# Side-chain substitutions in an antibody Fv against CutA

The target, divalent-cation tolerance protein CutA from Acidobacteriota: MTEACVIFTTCGSEETALTIAAALVDQGVAACVNILPGLKSYYYYMGGTHLDEEVMLMIKSTKDRFEDVSQVITELHTYEVPEILMFPVEAASPAFLDWVRQSIAKPEYP

The starting antibody Fv: VH: QVQLQESGPGLVKPSQTLSLTCSFSGFDSKTKTYAVGWIRQPSGKGLEWLAHITSYGRKSYNPSLKSRLTISKDTSKNQVSLKITSVTAADTAVYFCARLNLYTYAFDSWGQGTLVTVSS VL: DIQMTQSTSSLSASVGDRVTITCRASQSVEFFLNWYQQKPGKAVKLLIYWTSKLQSGVPSRFSGSGSGTDYTLTISSLQQEDFATYFCQQGLLHPYTFGQGTKLEIK

Here is the predicted structure of the unmutated complex.
């Protein structure tokens, strides 16, 4: 297992997705966010089945930043209870891992 | 009420280091939805973003000036400082401290500005 | 760098006029377009963020519109206190960049 992770969340619009992506990267809690439009979400809710179109965010970060990423998503998300799922990265190329480490901000110390 | 106040030397000699301090109130430096940044305006010219620092410690610099800029914060005092090394007459400007909103990416509160003149 | 161009550097108008100020970006800024007001000796004031959203405390005579690369600030009925310099700014990508300003003067 590496220190890297991928975090997924879904949004109802590309506008919301871009707002969250920009905040995650500028605040330095994520190295990269892919915005994947055209997601079809099929699910059961309130006694029936639903089909919606959504946008998925694929967020590359480190495992120790999950709570920070979750906080940004929760503050900006339009859903009351957004899905936020973290998957640890088993292996990645060394150059990619170096780039992820360099892209994540360290907290400023006094 | 949100307030930001710049403090600087007024006059700096060429080749020296310009040091600026921003003191703010009405929010603190640990607030995760805001960053504090510096913007300057040479006389009769437009506004130029210089740098900002976030509560998570992300330092961002204008690439054209990055080699000469250092931004830092003192969370215990609600202060953000900017240093510009090797100054020239081109660094003569009014320097503003401003609060960057990290949801809108707009500077939603500004200090009154402090004039810095670089002259021998 | 994303260049922000305000093609009009100075504009004369009278109280009560409808005034439009334009801003063009060298590439799309994805609605991250803000407008500021600057008066001599005063702190800069945010008017509009996200292209069209009115900052709290800003009069409703101010409005913004646009998309992609082309944006406008409109003052529907000019007041005495609106004579100032107006700047656009993109907030999408570093470095954040400003238009050169449009000075609105009394006729």
């Amino acid at each position: 297992m590496t220190e890297a992770c991928v975090i997924f969340t879904t949004c109802g619009s590309e506008e919301t997705a871009l707002t969250i992506a920009a905040a995650l990267v500028d605040q330095g809690v994520a190295a990269c966010v892919n915005i994947l439009p055209g997601l079809k979400s099929y699910y059961y809710y309130m006694g029936g089945t639903h089909l919606d179109e959504e946008v998925m965010l694929m967020i590359k970060s480190t495992k120790d930043r999950f709570e920070d990423v979750s906080q940004v998503i929760t503050e900006l998300h339009t859903y009351e209870v957004p899905e936020i799922l973290m998957f640890p990265v088993e292996a990645a190329s060394p150059a990619f891992l170096d780039w992820v480490r360099q892209s994540i901000a360290k907290p400023e110390y006094p | 009420q949100v307030q930001l106040q710049e403090s600087g030397p007024g006059l700096v000699k060429p080749s020296q280091t310009l040091s600026l301090t921003c003191s703010f109130s009405g929010f603190d430096s640990k607030t995760k939805t805001y960053a504090v940044g510096w913007i300057r305006q040479p006389s009769g010219k437009g506004l130029e973003w210089l740098a900002h620092i976030t509560s998570y410690g992300r330092k961002s610099y204008n690439p054209s000036l990055k080699s000469r800029l250092t931004i830092s914060k003192d969370t215990s005092k609600n202060q953000v400082s900017l240093k510009i090394t090797s100054v020239t007459a081109a660094d003569t400007a009014v320097y503003f401290c401003a609060r960057l909103n990290l949801y809108t990416y707009a500077f939603d509160s500004w200090g009154q500005g402090t004039l810095v003149t670089v002259s021998s | 760098d994303i260049q922000m161009t305000q093609s009009t550097s100075s504009l004369s108008a009278s109280v009560g006029d409808r005034v439009t100020i334009t801003c063009r970006a060298s590439q799309s800024v994805e609605f991250f377009l803000n407008w500021y007001q600057q008066k001599p000796g005063k702190a800069v004031k945010l008017l509009i963020y996200w292209t069209s959203k009115l900052q709290s405390g800003v009069p409703s005579r101010f409005s913004g519109s646009g998309s992609g690369t082309d944006y406008t600030l409109t003052i529907s009925s000019l007041q005495q206190e609106d004579f100032a310099t107006y700047f656009c700014q993109q907030g999408l990508l570093h470095p954040y960049t400003f238009g050169q300003g449009t000075k609105l003067e009394i006729k």

The site on CutA included a helical stretch from Glu14 to Gln27, the loop residues Gly28 and Val29, a second helical stretch from Arg65 to Leu76, and a loop around Glu108. Antibody residues are marked heavy or light, and all others belong to the target. Numbering is sequential along each chain. Nothing was measured at the bench: every structure and outcome was computed.

Each round altered the best design so far, called the working design.

## Heavy CDR2 and CDR3

Round 1 paired heavy H52Y with heavy I53V, and predicted binding was weaker than at the start. Heavy His52 had only grazed Asp26, and heavy Ile53 had only grazed Glu108. The variant could not be placed reliably on the target, so its contacts could not explain the loss or assign it to either substitution.

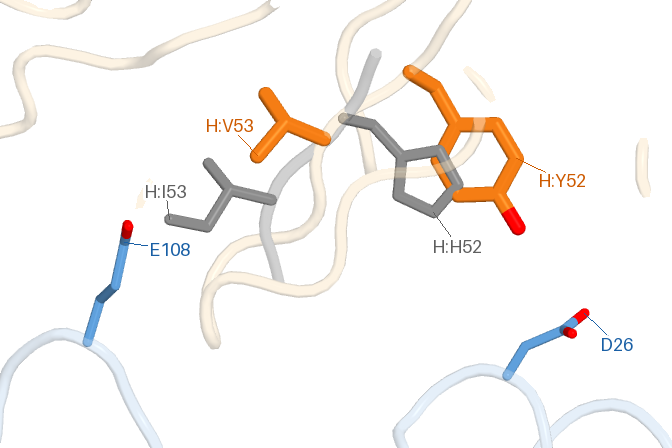
Heavy H52Y and I53V near Asp26 and Glu108, with old side chains in gray, new ones in orange and target residues in blue. Throughout, dashed lines are the polar contacts of just the one model drawn; the text counts only contacts that most of the models share.

In round 2, the variant with heavy Y56F and heavy Y103K was predicted to bind far more tightly, and it became the working design. Heavy Phe56 kept the tyrosine's contacts with Gln27, Val29 and Asp68 and added a hydrogen bond from its backbone to Gln27. In CDR3, heavy Lys103 still lay against Leu76 but gave up the tyrosine's hydrogen bond and packing with Glu75, forming no salt bridge in return. Meanwhile, heavy Lys32 gained contacts with Val72 and Glu75. This round alone could not divide the credit.

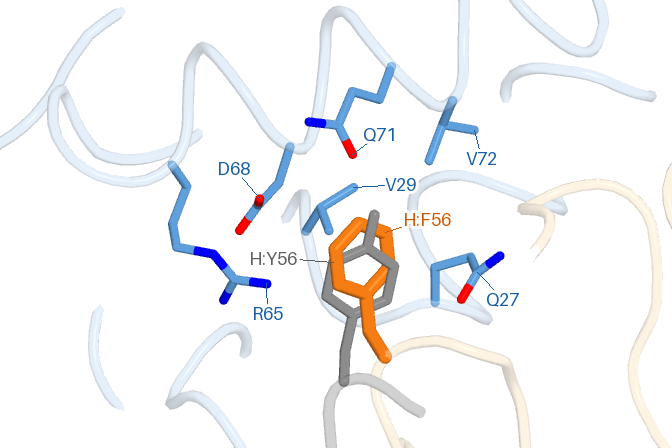
Heavy Y56F among Gln27, Val29 and Asp68.

Round 3 tested heavy F56Y alone, which lowered affinity in silico. The restored hydroxyl bonded to Gln71, but the backbone bond to Gln27 disappeared, as did a bond from heavy Thr33 to Glu75. Phenylalanine therefore mattered in its own right and was kept. The hydroxyl probably shifted the loop's seating, costing more than its new hydrogen bond returned.

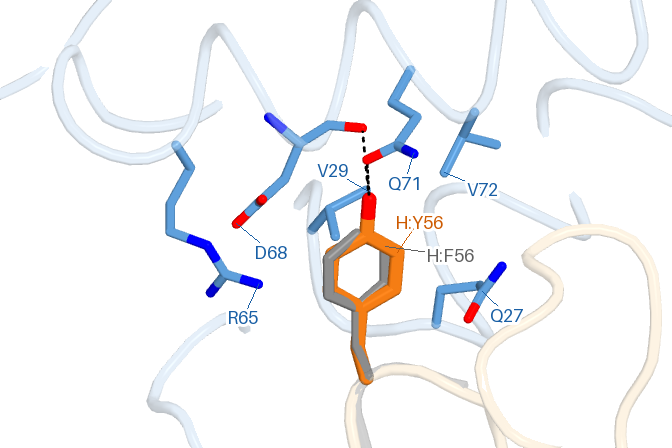
Heavy F56Y beside Gln27, Val29, Gln71 and Val72.

## The CDR1 loops

In round 4, light F31Q kept modelled binding steady. Light Phe31 had rested on Glu14, Glu15 and Leu18, whereas glutamine only brushed Glu15. The ring apparently contributed little on this partly acidic patch, a reminder that a visible contact need not be a valuable one. The working design retained phenylalanine.

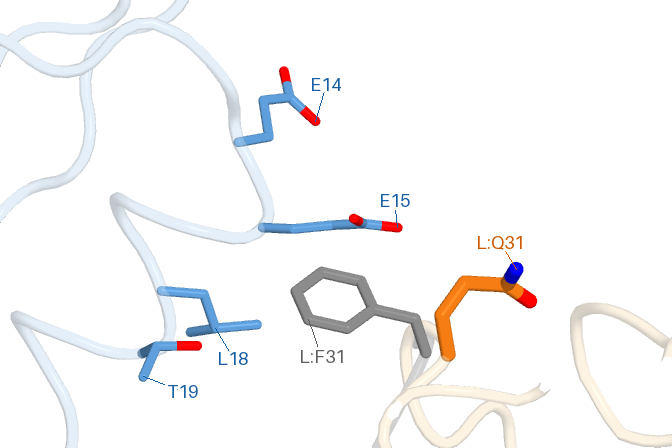
Light F31Q facing Glu14, Glu15 and Leu18.

With heavy K32Y in round 5, the predicted complex stayed about as strong as before, and the substitution was not adopted. Like lysine, tyrosine lay against Gln71, Val72 and Glu75 and bonded through its backbone to Gln27 and Glu75. An extra hydrogen bond to Gln71 brought no evident benefit. This position seemed to depend on backbone bonds and packing that either residue could supply.

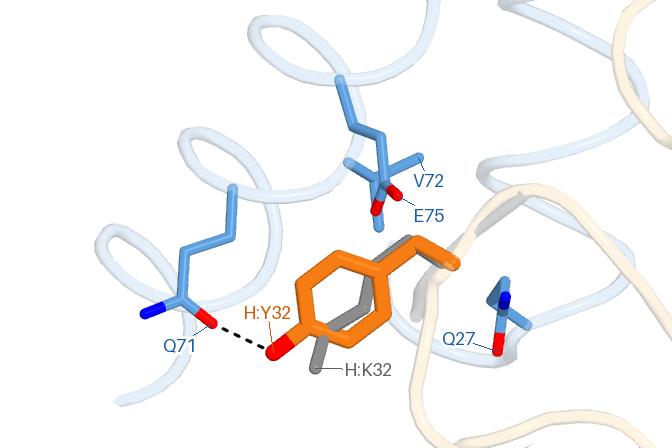
Heavy K32Y with Gln27, Gln71, Val72 and Glu75.

Round 6 combined heavy T31Y and light F31N, and computed binding was roughly equivalent to that of the working design. Heavy Thr31 had scarcely reached Glu75, and tyrosine found no lasting partner. Light Asn31 lost the ring's contacts with Glu14, Glu15 and Leu18, again suggesting that they were dispensable. Neither substitution was carried forward.

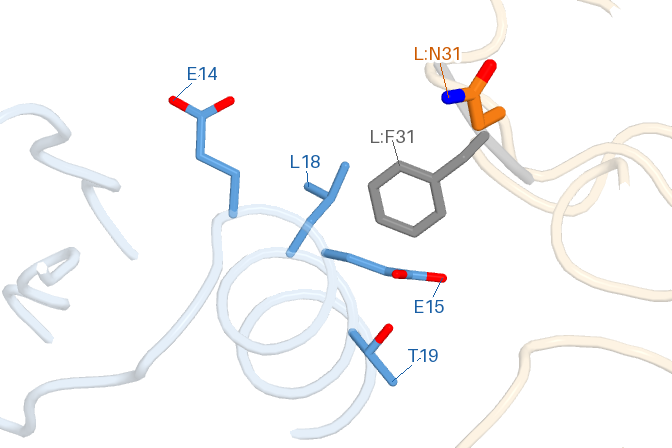
Light F31N near Glu14, Glu15 and Leu18.

## Heavy CDR2 around Gly28 and Val29

In round 7, the heavy R58N variant was predicted to bind more tightly and became the working design. Both residues lay against Asp26, Gln27 and Gly28, but arginine reached to the backbone of Ser103, while asparagine bonded to the backbone of Asp26. A short amide plausibly suited the end of this helix, where backbone carbonyls tend to be available, and had less flexibility to lose on binding. Nearby, heavy Phe56 gained a backbone-to-backbone bond with Glu108.

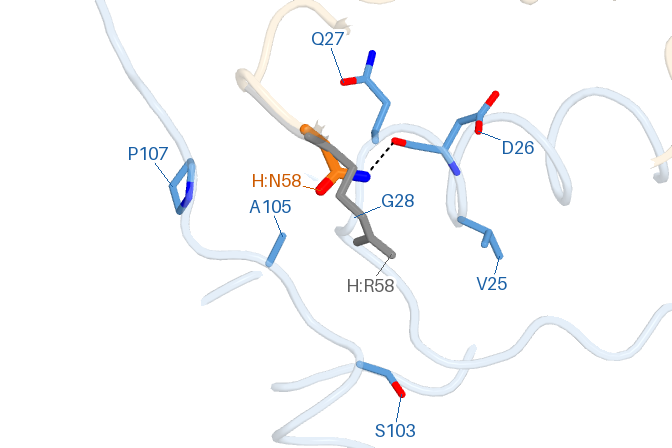
Heavy R58N beside Asp26, Gln27, Gly28 and Ser103.

Heavy F56K, in round 8, sharply lowered affinity in silico and was discarded. Lysine formed a salt bridge with Asp68 and a hydrogen bond to Gln71. However, it surrendered the ring's packing against Gln27, Val29, Asp68, Pro107 and Tyr109, and backbone bonds from both this position and heavy Lys32 vanished. Together with round 3, this suggested that a plain aromatic ring seated the surrounding loops better than a side chain with a polar tip.

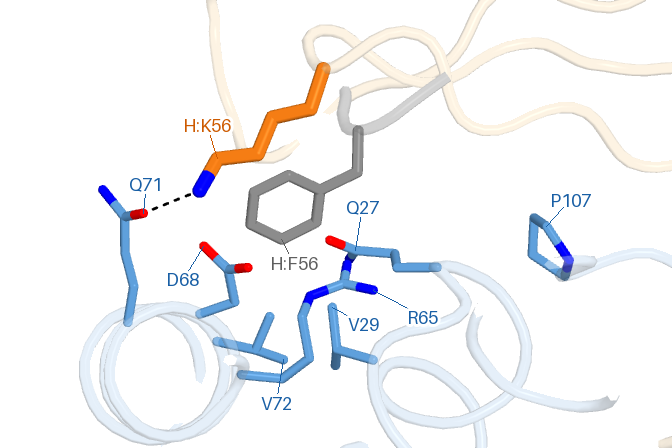
Heavy F56K among Gln27, Val29, Asp68, Gln71 and Pro107.

## The CDR3 and CDR1 loops across the helices

In round 9, heavy L102Q with light F31Q raised predicted binding, and both entered the working design. Heavy Leu102 had simply touched Ala23. Glutamine kept that contact, lay against Gln27, and hydrogen-bonded to Asp26 and Gln27, as an amide that both donates and accepts can do. Light Gln31 had no persistent contact, although light Trp50 gained a bond to Glu15. Since light F31Q alone had been neutral in an earlier background, heavy Gln102 was the likelier source of the gain.

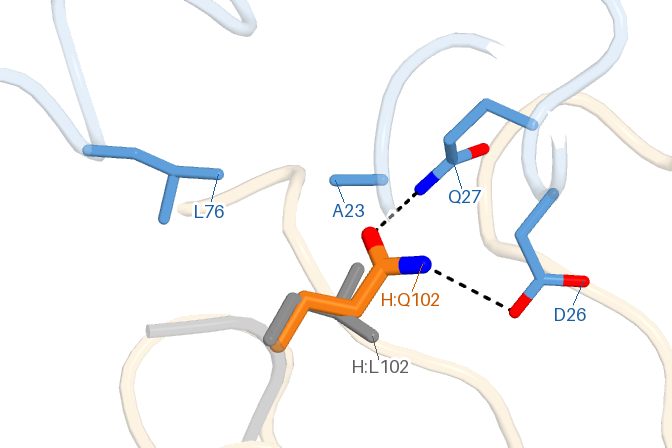
Heavy L102Q next to Ala23, Asp26 and Gln27.

With heavy T33H and light Y96W in round 10, the modelled complex weakened greatly, and the pair was dropped. Heavy Thr33 had fitted against Val72, Glu75 and Leu76, bonding to Glu75 through both side chain and backbone. Histidine kept only packing and a side-chain bond with Glu75. Light Trp96 lost the tyrosine's faint contact with Asp26. A poor fit of histidine in threonine's place was a reasonable explanation, but the tryptophan could also have contributed.

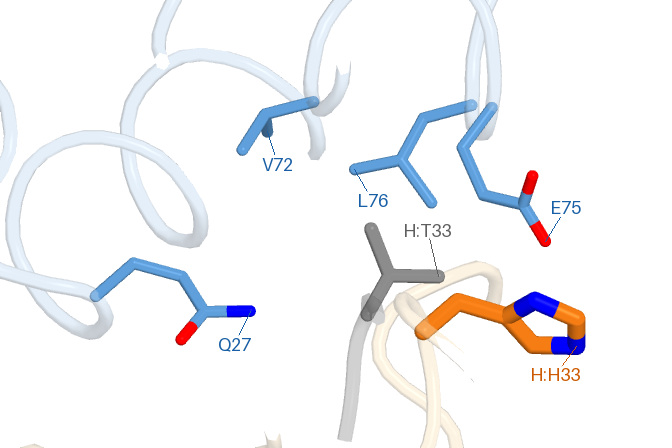
Heavy T33H facing Val72, Glu75 and Leu76.

## Around Asp26, Gln27 and Leu18

Round 11 introduced heavy S60D and light H94W, and predicted binding was weaker than the working design's. Both original residues had been at the edge of contact with Asp26. Heavy Asp60 brought a negative charge close to that carboxylate, while light Trp94 made no stable contact. Repulsion was a plausible cause, though it was not tested separately, and neither substitution was kept.

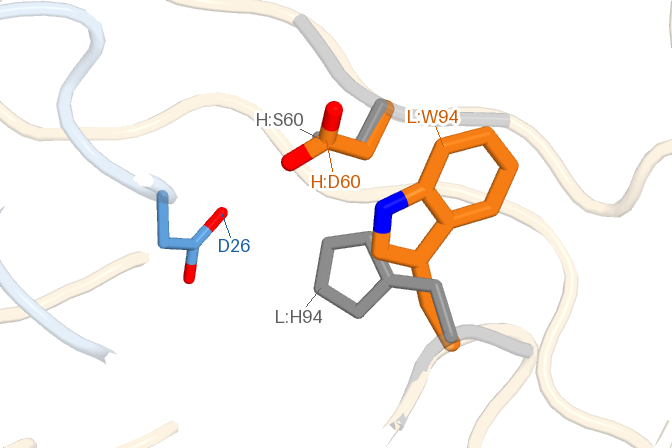
Heavy S60D and light H94W around Asp26.

In round 12, the variant with heavy N58I and light F32Y was predicted to bind far less tightly and was set aside. Heavy Asn58 had bonded to the Asp26 backbone, and light Phe32 had rested on Leu18. An isoleucine side chain cannot make that bond, and tyrosine adds polarity near a hydrophobic partner. Without a dependable structure for the variant, however, both explanations remained conjecture.

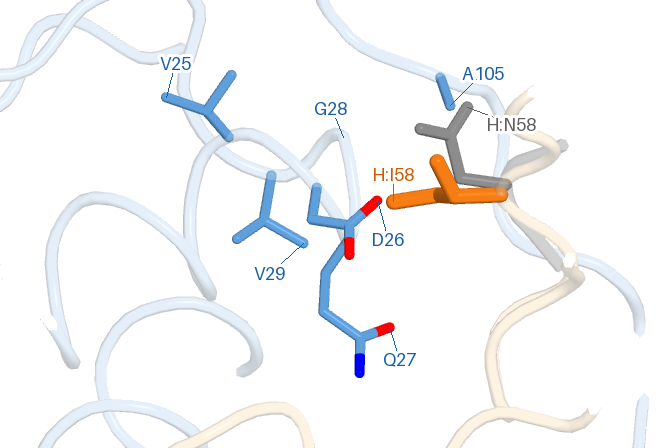
Heavy N58I, overlaid on the earlier design's pose, near Asp26, Gln27, Gly28 and Ala105.

Round 13 joined heavy T54Q to heavy L100R, which greatly lowered affinity in silico. Heavy Gln54 preserved threonine's contacts with Asp26 and Gln27 and added a bond to the Asp26 backbone. Heavy Arg100 formed a salt bridge with Asp26, which leucine had hardly reached. Yet heavy His52 and heavy Gln102 both lost their bonds to that aspartate. The longer side chains may have crowded a group that already had good partners, and the working design stayed unchanged.

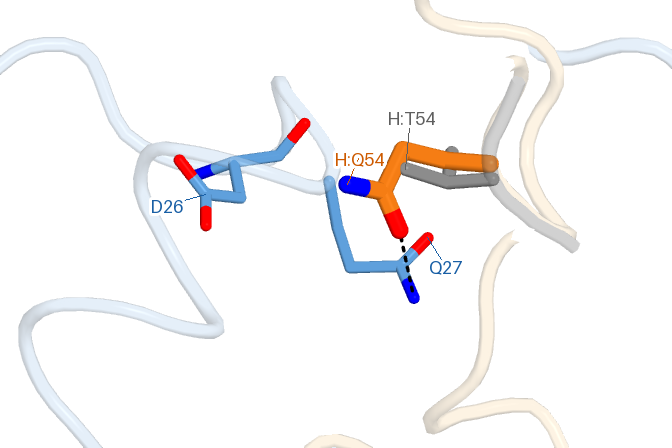
Heavy T54Q beside Asp26 and Gln27.

In round 14, heavy S55G with light F32H lowered computed binding steeply, so neither was retained. Glycine lost the serine's hydrogen bond to Gln27 and may have loosened the loop. Light His32 still touched Leu18, but with a more polar ring. Heavy Tyr105 also lost its bond to Asp26, and new contacts, including a salt bridge from heavy Lys59 to Glu108, evidently did not compensate. Either substitution could have been responsible.

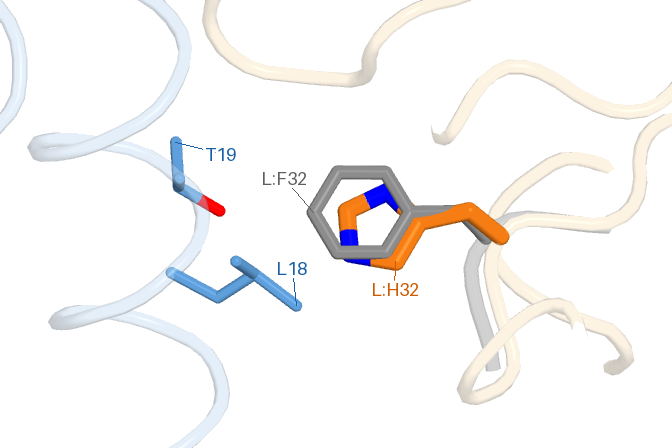
Light F32H near Leu18 and Thr19.

With heavy N58R and heavy Y105F in round 15, the predicted complex held about as well as before, and the pair was not adopted. Heavy Arg58 bonded to the backbone of Ser103 instead of Asp26. Heavy Phe105 lost the tyrosine's bonds to Asp26 and the backbones of Ala22 and Ala23, but stayed against both alanines and reached Thr19. Given round 7, phenylalanine may have offset a cost of arginine, or asparagine's advantage may have shrunk in this background.

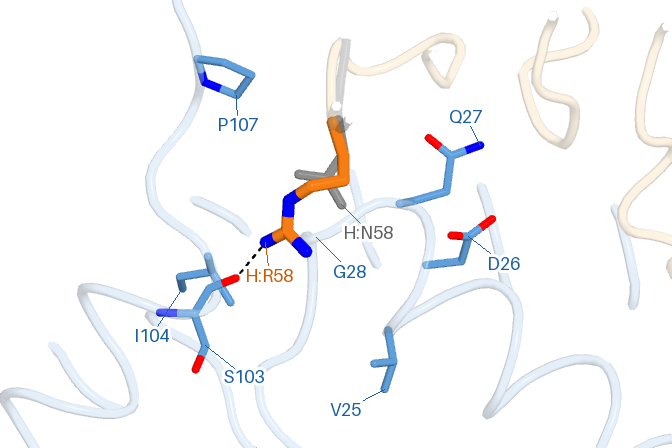
Heavy N58R with Asp26, Gln27 and Ser103.

## The whole interface

The best design overall came from round 9: VH: QVQLQESGPGLVKPSQTLSLTCSFSGFDSKTKTYAVGWIRQPSGKGLEWLAHITSFGNKSYNPSLKSRLTISKDTSKNQVSLKITSVTAADTAVYFCARLNQKTYAFDSWGQGTLVTVSS VL: DIQMTQSTSSLSASVGDRVTITCRASQSVEQFLNWYQQKPGKAVKLLIYWTSKLQSGVPSRFSGSGSGTDYTLTISSLQQEDFATYFCQQGLLHPYTFGQGTKLEIK

It carried heavy Y56F, R58N, L102Q and Y103K, plus light F31Q. Its interface was modelled with confidence, and its predicted binding was far stronger than the starting design's.

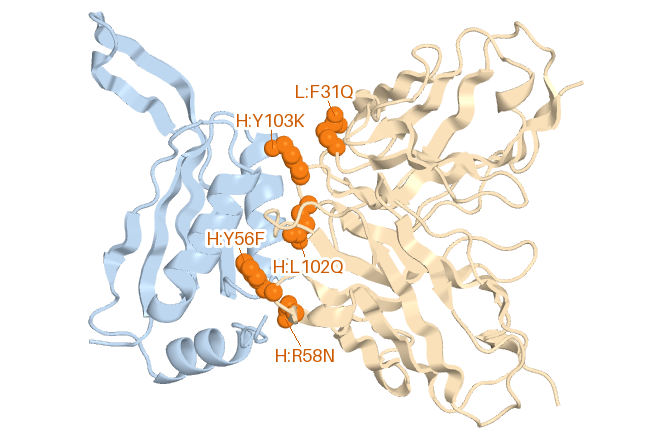
The whole final complex, with the target in pale blue, the binder in pale orange and side chains that differ from the start as orange spheres.

The predictions favored a binder that surrounded Asp26 and Gln27 with neutral hydrogen-bonding side chains: glutamine at heavy 102 and, less decisively, asparagine at heavy 58, alongside heavy His52, Thr54 and Ser55. They favored phenylalanine over tyrosine or lysine at heavy 56, against Gln27, Val29 and Asp68. Compact heavy Thr33 at Glu75 and hydrophobic light Phe32 at Leu18 also looked worth preserving, although these, like heavy 52, 54 and 55, were changed only in pairs. Light 31 and heavy 32 tolerated the replacements tried, and heavy 105 appeared to accept either tyrosine or phenylalanine over Ala22 and Ala23. The predictions argued against adding bulk or negative charge around Asp26, and against trading established packing and hydrogen bonds for a salt bridge.